The binder, a 69-residue minibinder with two helices, covers a mixed surface on a quercetin dioxygenase-like cupin family protein from Burkholderiales. That surface takes in a largely hydrophobic helical stretch near the N-terminus, the face of several strands, and the neighbouring loops and C-terminal tail.

Target sequence: MQKTTKTLLRTCITLSTGILLGAFGMGALYAQQSGIKRTVLLKHELSVQGRDAVMGHAEIVSGLETGKHTHPGEEMGYVLEGELVLEADGKPARTLKPGDTYFIEAGQTHNAKASGTSPVKVLAVYIVEKDKPFAAPVK

Starting binder: QPPFTEEEMDEMEDTFMEATQQYAEQVMEEVREANGGDELKDMQAEMELMDPQMFAYQQFKKLLELLNQ

This is the structural model for those sequences.
């Protein structure tokens, strides 16, 4: 493929990205088909300056996944319902059931999949840096 | 032979991820202003924004893979 053709295709793809994000917003379209629901239960400053504790509840419809991402801090969770496959870089995948716990290191790439036939429900606590995005997608 | 090398595929994925992150940050600037310093509402919005961001990226990767056959 000629260099000019590849450059044009890349540009069209990048511009199409902006249109998709702007026209329907990732949130609006995704919320109408919601397979993942997140609720912040608690957010509080820590005695360690520059850090917040966030407690959240996540519901994941069977067959969906969060996608690979990181947080600017640690995450620990407790599986309330369903079967969760947790993938974390440098570790074997873990299948978690109700009552199981997990810990994600600060900046560790991870993905959570609802693998059973029931929705997954998780209670998670994050200890994150203030003034940074809560999550960042990764490849 | 595929239209794009693995390196070229990675570059397009990186560009998309950077664009989605920049857009998410712009959205959050507007949300924080609208919420008037309500930290719980801000965090709720930020946590909710995570999932469509990941979804959009996954759809983009699938599209690239289809185009690169």
């Amino acid at each position: 493929m000629q260099k000019t053709t590849k450059t044009l295709l890349r540009t069209c793809i990048t511009l199409s990205t902006g249109i998709l994000l702007g026209a329907f917003g990732m949130g609006a379209l995704y919320a109408q088909q919601s397979g993942i629901k997140r609720t912040v239960l608690l957010k509080h400053e820590l005695s360690v300056q520059g850090r917040d504790a966030v407690m959240g509840h996540a519901e994941i419809v069977s067959g969906l996944e969060t996608g690979k991402h990181t947080h600017p801090g640690e995450e620990m969770g407790y599986v309330l319902e369903g079967e969760l496959v947790l993938e974390a870089d440098g570790k074997p995948a873990r299948t978690l059931k109700p009552g199981d716990t997990y810990f994600i290191e600060a900046g560790q790439t991870h993905n959570a999949k609802a693998s059973g036939t029931s929705p997954v429900k998780v209670l998670a606590v994050y200890i994150v840096e203030k003034d940074k995005p809560f999550a960042a997608p990764v490849k | 032979q595929p239209p794009f090398t693995e390196e070229e595929m990675d570059e397009m994925e990186d560009t998309f991820m950077e664009a989605t992150q920049q857009y998410a940050e712009q959205v959050m600037e507007e949300v924080r202003e609208a919420n008037g310093g309500d930290e719980l509402k801000d965090m709720q919005a930020e946590m909710e924004l995570m999932d469509p961001q990941m979804f959009a990226y996954q759809q983009f990767k699938k599209l690239l893979e289809l185009l690169n056959q």

Structures and outcomes alike are computed, so every statement about binding is a prediction from a modelled interface. Each mutant is made from the best design so far and compared with it, and mutations always refer to the binder.

The first mutant combines F4W, in the N-terminal loop, with E39M, in helix 2, and ranks far worse. Before the change, Phe4 rests against target Leu9 and Glu39 forms a salt bridge with target Lys43. Afterwards the binder has no reliable placement on the target. Either the bulkier ring or the lost charge pair could be responsible, and neither mutation is kept.

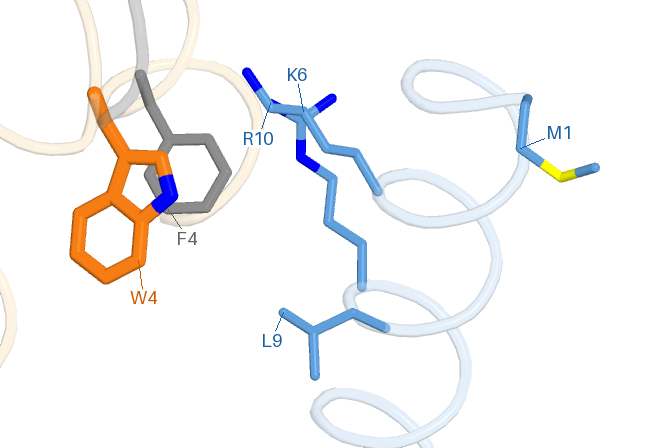
F4W beside target Met1, Lys6, Leu9 and Arg10, with the old side chain gray, the new one orange and target residues blue. These views use one predicted model apiece and draw its polar contacts as dashes; some don't hold up in repeat predictions, and the text doesn't count them.

P52L, in helix 2, leaves computed binding about level. The proline touches target Met26, Gly27 and Tyr30, while leucine touches Phe24 and Tyr30. Binder Phe55 gains target Ser34, and binder Met50 loses target His69. This looks like an even trade of contacts, and the starting design stands.

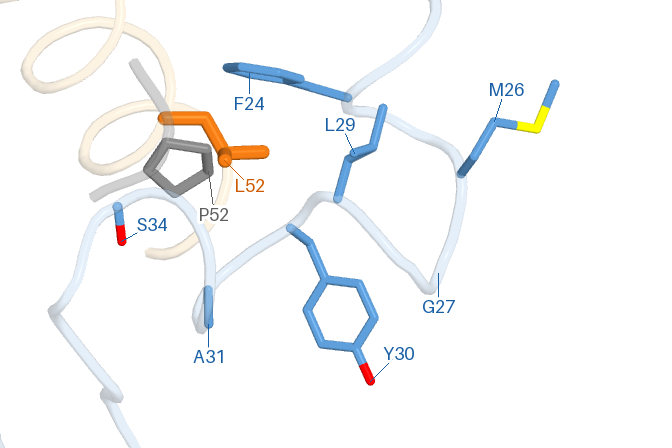
P52L among target Phe24, Met26, Gly27 and Tyr30.

With Y23M, in helix 1, the ranking is again about the same. Methionine lies against target Leu21 just as tyrosine does, which suggests that this hydrophobic contact needs neither a ring nor a hydroxyl. The mutation is not carried forward.

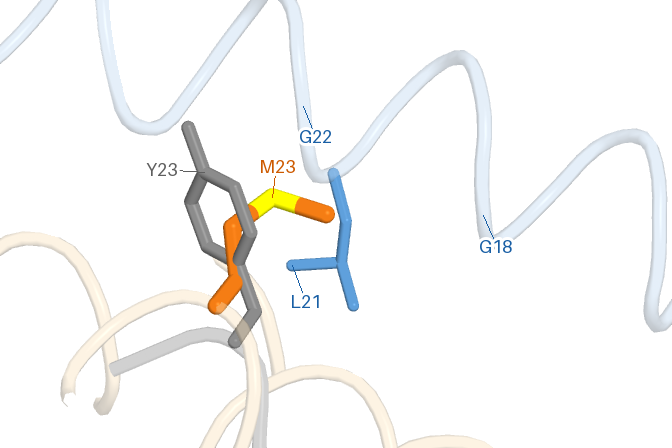
Y23M with target Gly18, Leu21 and Gly22.

The modelled interaction gets weaker with L40N and E46M, both in helix 2. Leu40 sits against target Val40, whereas the polar asparagine only grazes target Lys43. Met46 keeps the glutamate's contact with target Phe134, but its side chain cannot replace the hydrogen bond to that residue's backbone. Binder Met43 also loses Phe134. Either mutation could account for the drop.

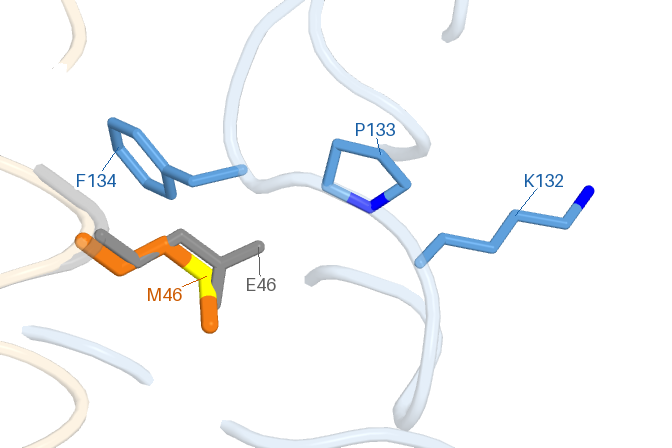
E46M next to target Lys132, Pro133 and Phe134.

P52Q comes out ahead in the prediction and becomes the best design so far. Of the proline's three target partners, glutamine keeps only Tyr30, but the binder shifts. Its Thr20 now touches Tyr30 and makes a backbone hydrogen bond with it, and its Phe16 reaches target Leu21, although its Met50 loses target Phe134. Since leucine brings no gain here, removing proline seems insufficient, and the benefit may lie in the placement that glutamine allows.

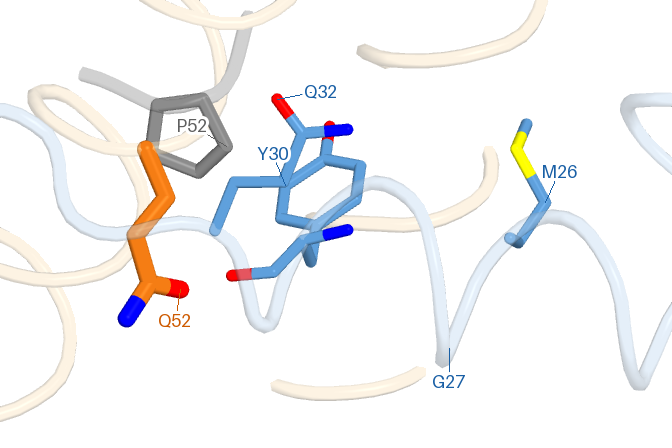
P52Q with target Met26, Gly27, Tyr30 and Gln32.

F55A, in helix 2, lowers computed binding. In the design carrying Gln52, the Phe55 ring spreads across target Gln32, Gln33 and Ser34, while alanine reaches only Ser34. A large side chain seems useful for covering this patch, polar though it is, and Phe55 stays.

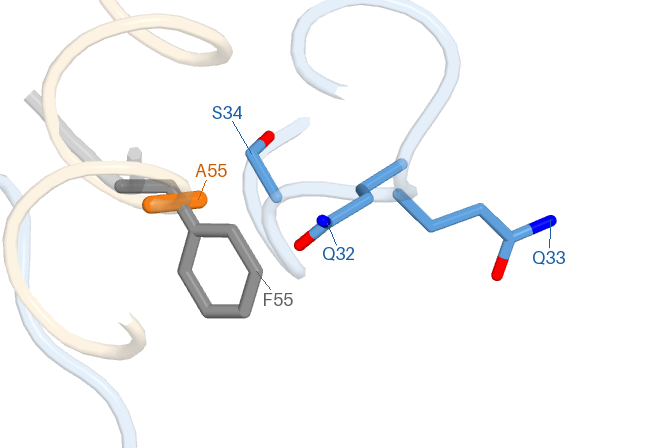
F55A against target Gln32, Gln33 and Ser34.

With M17T in helix 1 and D51W in helix 2, the modelled interface deteriorates sharply. Met17 lies along target Pro137 and Val138, but the shorter threonine holds no lasting contact. Asp51 touches target Ile36 and forms a salt bridge with Arg38. Tryptophan meets target Arg38, Thr66 and His69, yet offers no charge. The binder moves, and its Asp10 and Asp14 lose contacts with target Lys139. Both mutations remove plausible anchors, so their shares of the loss are unknown.

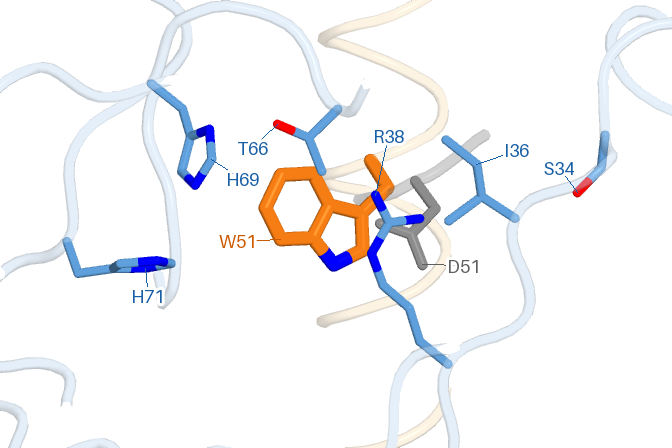
D51W among target Ile36, Arg38, Thr66 and His69.

The mutant with M17N and Q53F, one in each helix, ranks worse. Asn17 only brushes target Pro137 and Lys139, and Phe53 gives up the glutamine's contacts with target Tyr30 and Pro137 for Leu21. The binder shifts, and its Asp14 again loses Lys139. Both mutants that shorten Met17 fall behind, consistent with a need for a long nonpolar side chain there, though neither tests it alone.

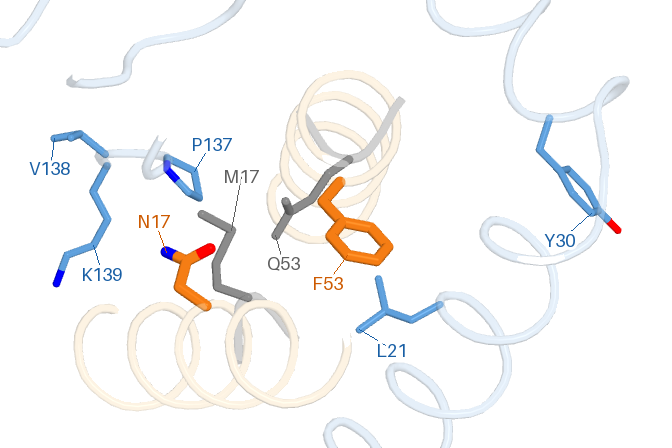
M17N and Q53F with target Leu21, Tyr30, Pro137, Val138 and Lys139.

P3L, in the N-terminal loop, makes the modelled interaction much weaker. Pro3 has a backbone hydrogen bond with target Arg10, while leucine has one with Lys6 and also touches Leu9. These contacts do not explain so large a fall. Proline restricts the backbone, so the loop's shape may matter.

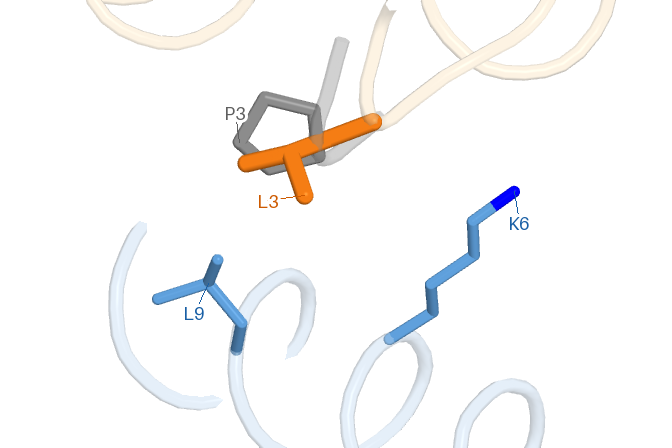
P3L near target Lys6 and Leu9.

Computed binding goes down steeply with L49A and Q58N, both in helix 2. Leu49 leans on target Tyr30, which alanine hardly reaches. Gln58 only skims target Glu65, Thr66 and Gly67, and the shorter asparagine skims just Glu65 and Gly67. The lost hydrophobic contact is the more visible change, but the two effects cannot be separated.

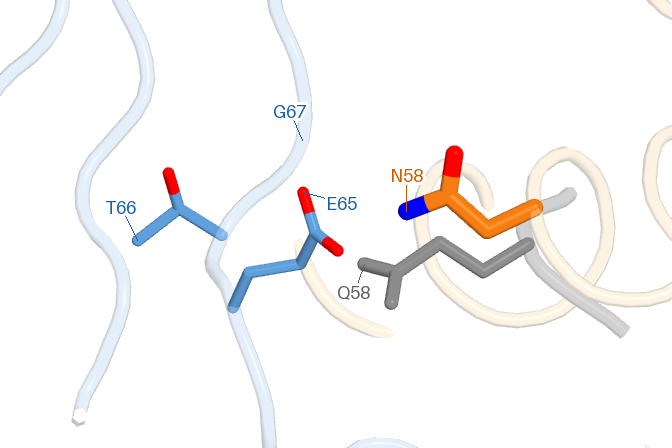
Q58N beside target Glu65, Thr66 and Gly67.

With Y23Q in helix 1 and M50F in helix 2, the modelled interface improves, and this mutant becomes the best design so far. Tyr23, by now against target Met26 and Tyr30, gives way to a glutamine that touches Gly18 and Leu21 and hydrogen-bonds to the Gly18 backbone. Met50 reaches only target Ala135, whereas phenylalanine meets His69, Ala135, Ala136 and Pro137, a site well suited to a flat ring.

The binder also resettles. Its Glu11 pairs with target Lys6, and its Met12 and Thr15 meet target Leu9 and Ile13, while its Thr20 loses the hydrogen bond with Tyr30. The gain belongs to the two mutations together, and both are carried forward with P52Q.

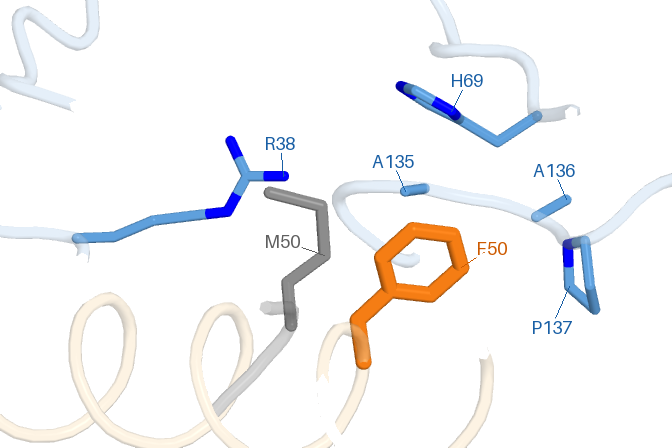
M50F among target His69, Ala135, Ala136 and Pro137.

Q23M with Q58L finishes about even in the prediction and is not kept. Met23 retains target Leu21 but loses Gly18. Leu58 touches target Glu65 without the hydrogen bond that Gln58 now makes to its backbone. As the binder shifts, its Glu11 switches from target Lys6 to Arg10, and its Gln52 bonds to the backbone of target Gln32. The two lost hydrogen bonds therefore appear replaceable.

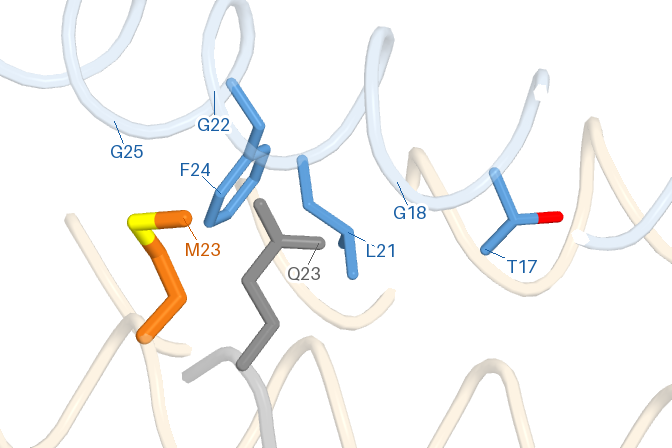
Q23M with target Thr17, Gly18, Leu21 and Phe24.

E33A in helix 1 with L40E in helix 2 leaves the modelled interaction essentially unchanged, and neither is adopted. Position 33 has no persistent target contact in either form. Glu40 trades the leucine's contacts with target Val40 and Leu42 for a hydrogen bond to the backbone of target Lys43. The binder shifts, bringing its Glu39 near the like-charged target Asp52. The new bond may offset the losses.

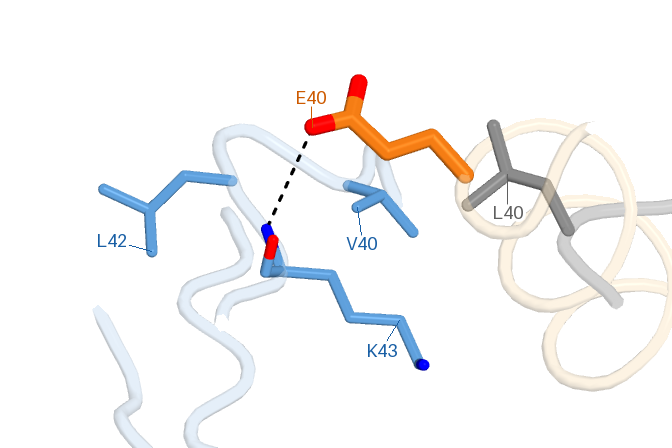
L40E beside target Val40, Leu42 and Lys43.

M54Y, in helix 2, comes out behind in the prediction. Tyrosine keeps the methionine's contacts with target Gly67 and Pro137 and adds a hydrogen bond to the Lys68 backbone. However, binder Gln58 loses its bond to target Glu65, and binder Glu48 loses target Phe24. The rigid ring may fit between these loops less comfortably than flexible methionine.

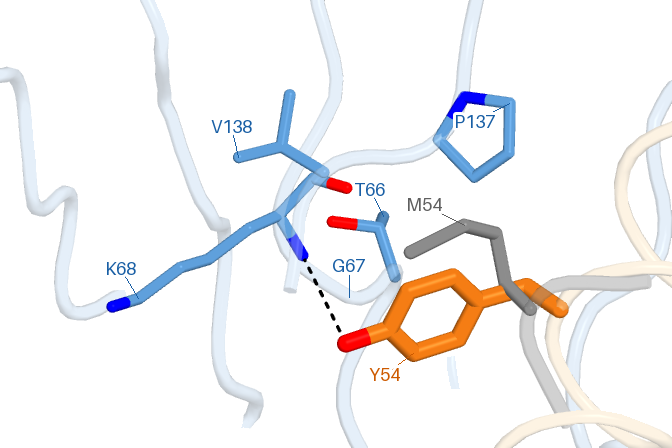
M54Y among target Gly67, Lys68 and Pro137.

Combining P3L with L40E brings computed binding down. Neither proline nor leucine at position 3 holds onto the target in this design. Glu40 now merely grazes target Leu42 and Lys43, without the hydrogen bond seen earlier. Binder Glu11 loses target Lys6, and binder Glu48 and Leu49 lose target Phe24. The earlier single mutant makes P3L the likelier cause, although on a different background.

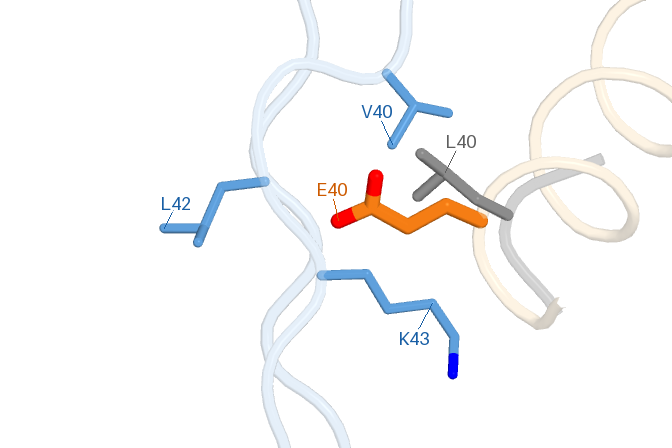
L40E with target Val40, Leu42 and Lys43.

M43L, in helix 2, ranks about the same and is not kept. Leucine reaches the same target residues as methionine, namely Val40, Lys43, Val54 and Phe134, although binder Thr20 loses target Leu21. This mostly nonpolar site seems to accept either side chain.

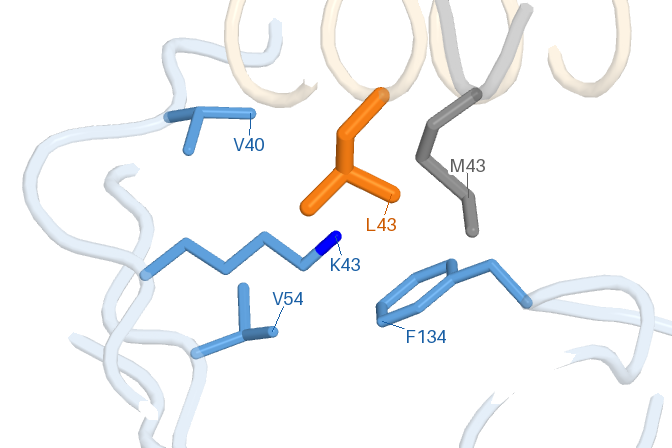
M43L among target Val40, Lys43, Val54 and Phe134.

The best design overall carries Y23Q, M50F and P52Q. It ranks far better than the start, and its interface is predicted with confidence.

Final binder: QPPFTEEEMDEMEDTFMEATQQQAEQVMEEVREANGGDELKDMQAEMELFDQQMFAYQQFKKLLELLNQ

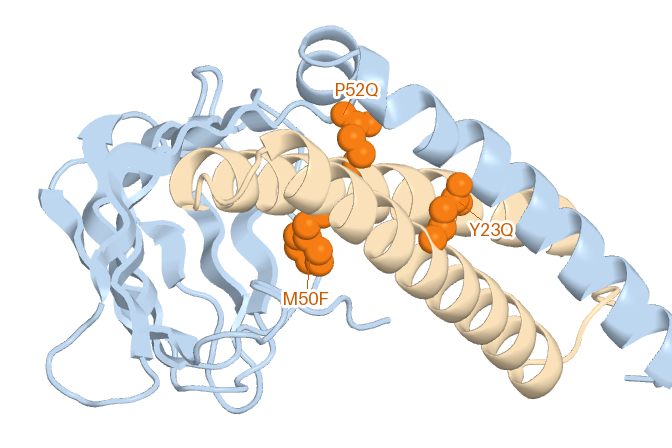
The whole final complex, with the target pale blue, the binder pale orange and the side chains that differ from the start as orange spheres.

For this target, the predictions favor a helix 2 rich in sizeable nonpolar side chains. That means methionine or leucine at 43 against target Val40, Val54 and Phe134, methionine at 54 by target Pro137, and a large residue such as phenylalanine at 55 over target Gln33 and Ser34. Glutamine is favored at 52, beside target Phe24 and Tyr30. Phenylalanine at 50, by target His69 and the tail, is favored together with glutamine at 23, though methionine also seems acceptable at 23.

Other supports are suggested only by paired mutations or by contacts. Binder Met17 lies along the target's tail, Leu49 meets target Phe24, and Glu46 bonds to the backbone of target Phe134. Acidic residues answer the target's positive charges, with Asp51 at Arg38, Glu39 at Lys43, Glu11 at Lys6, and Asp10 and Asp14 at Lys139.

The predictions argue against leucine at 3, tyrosine at 54 and alanine at 55, and more tentatively against shortening 17 or 49 or removing the acids at 39, 46 and 51. They favor mutations that suit the placement of the whole binder, since one added contact can come at the cost of others.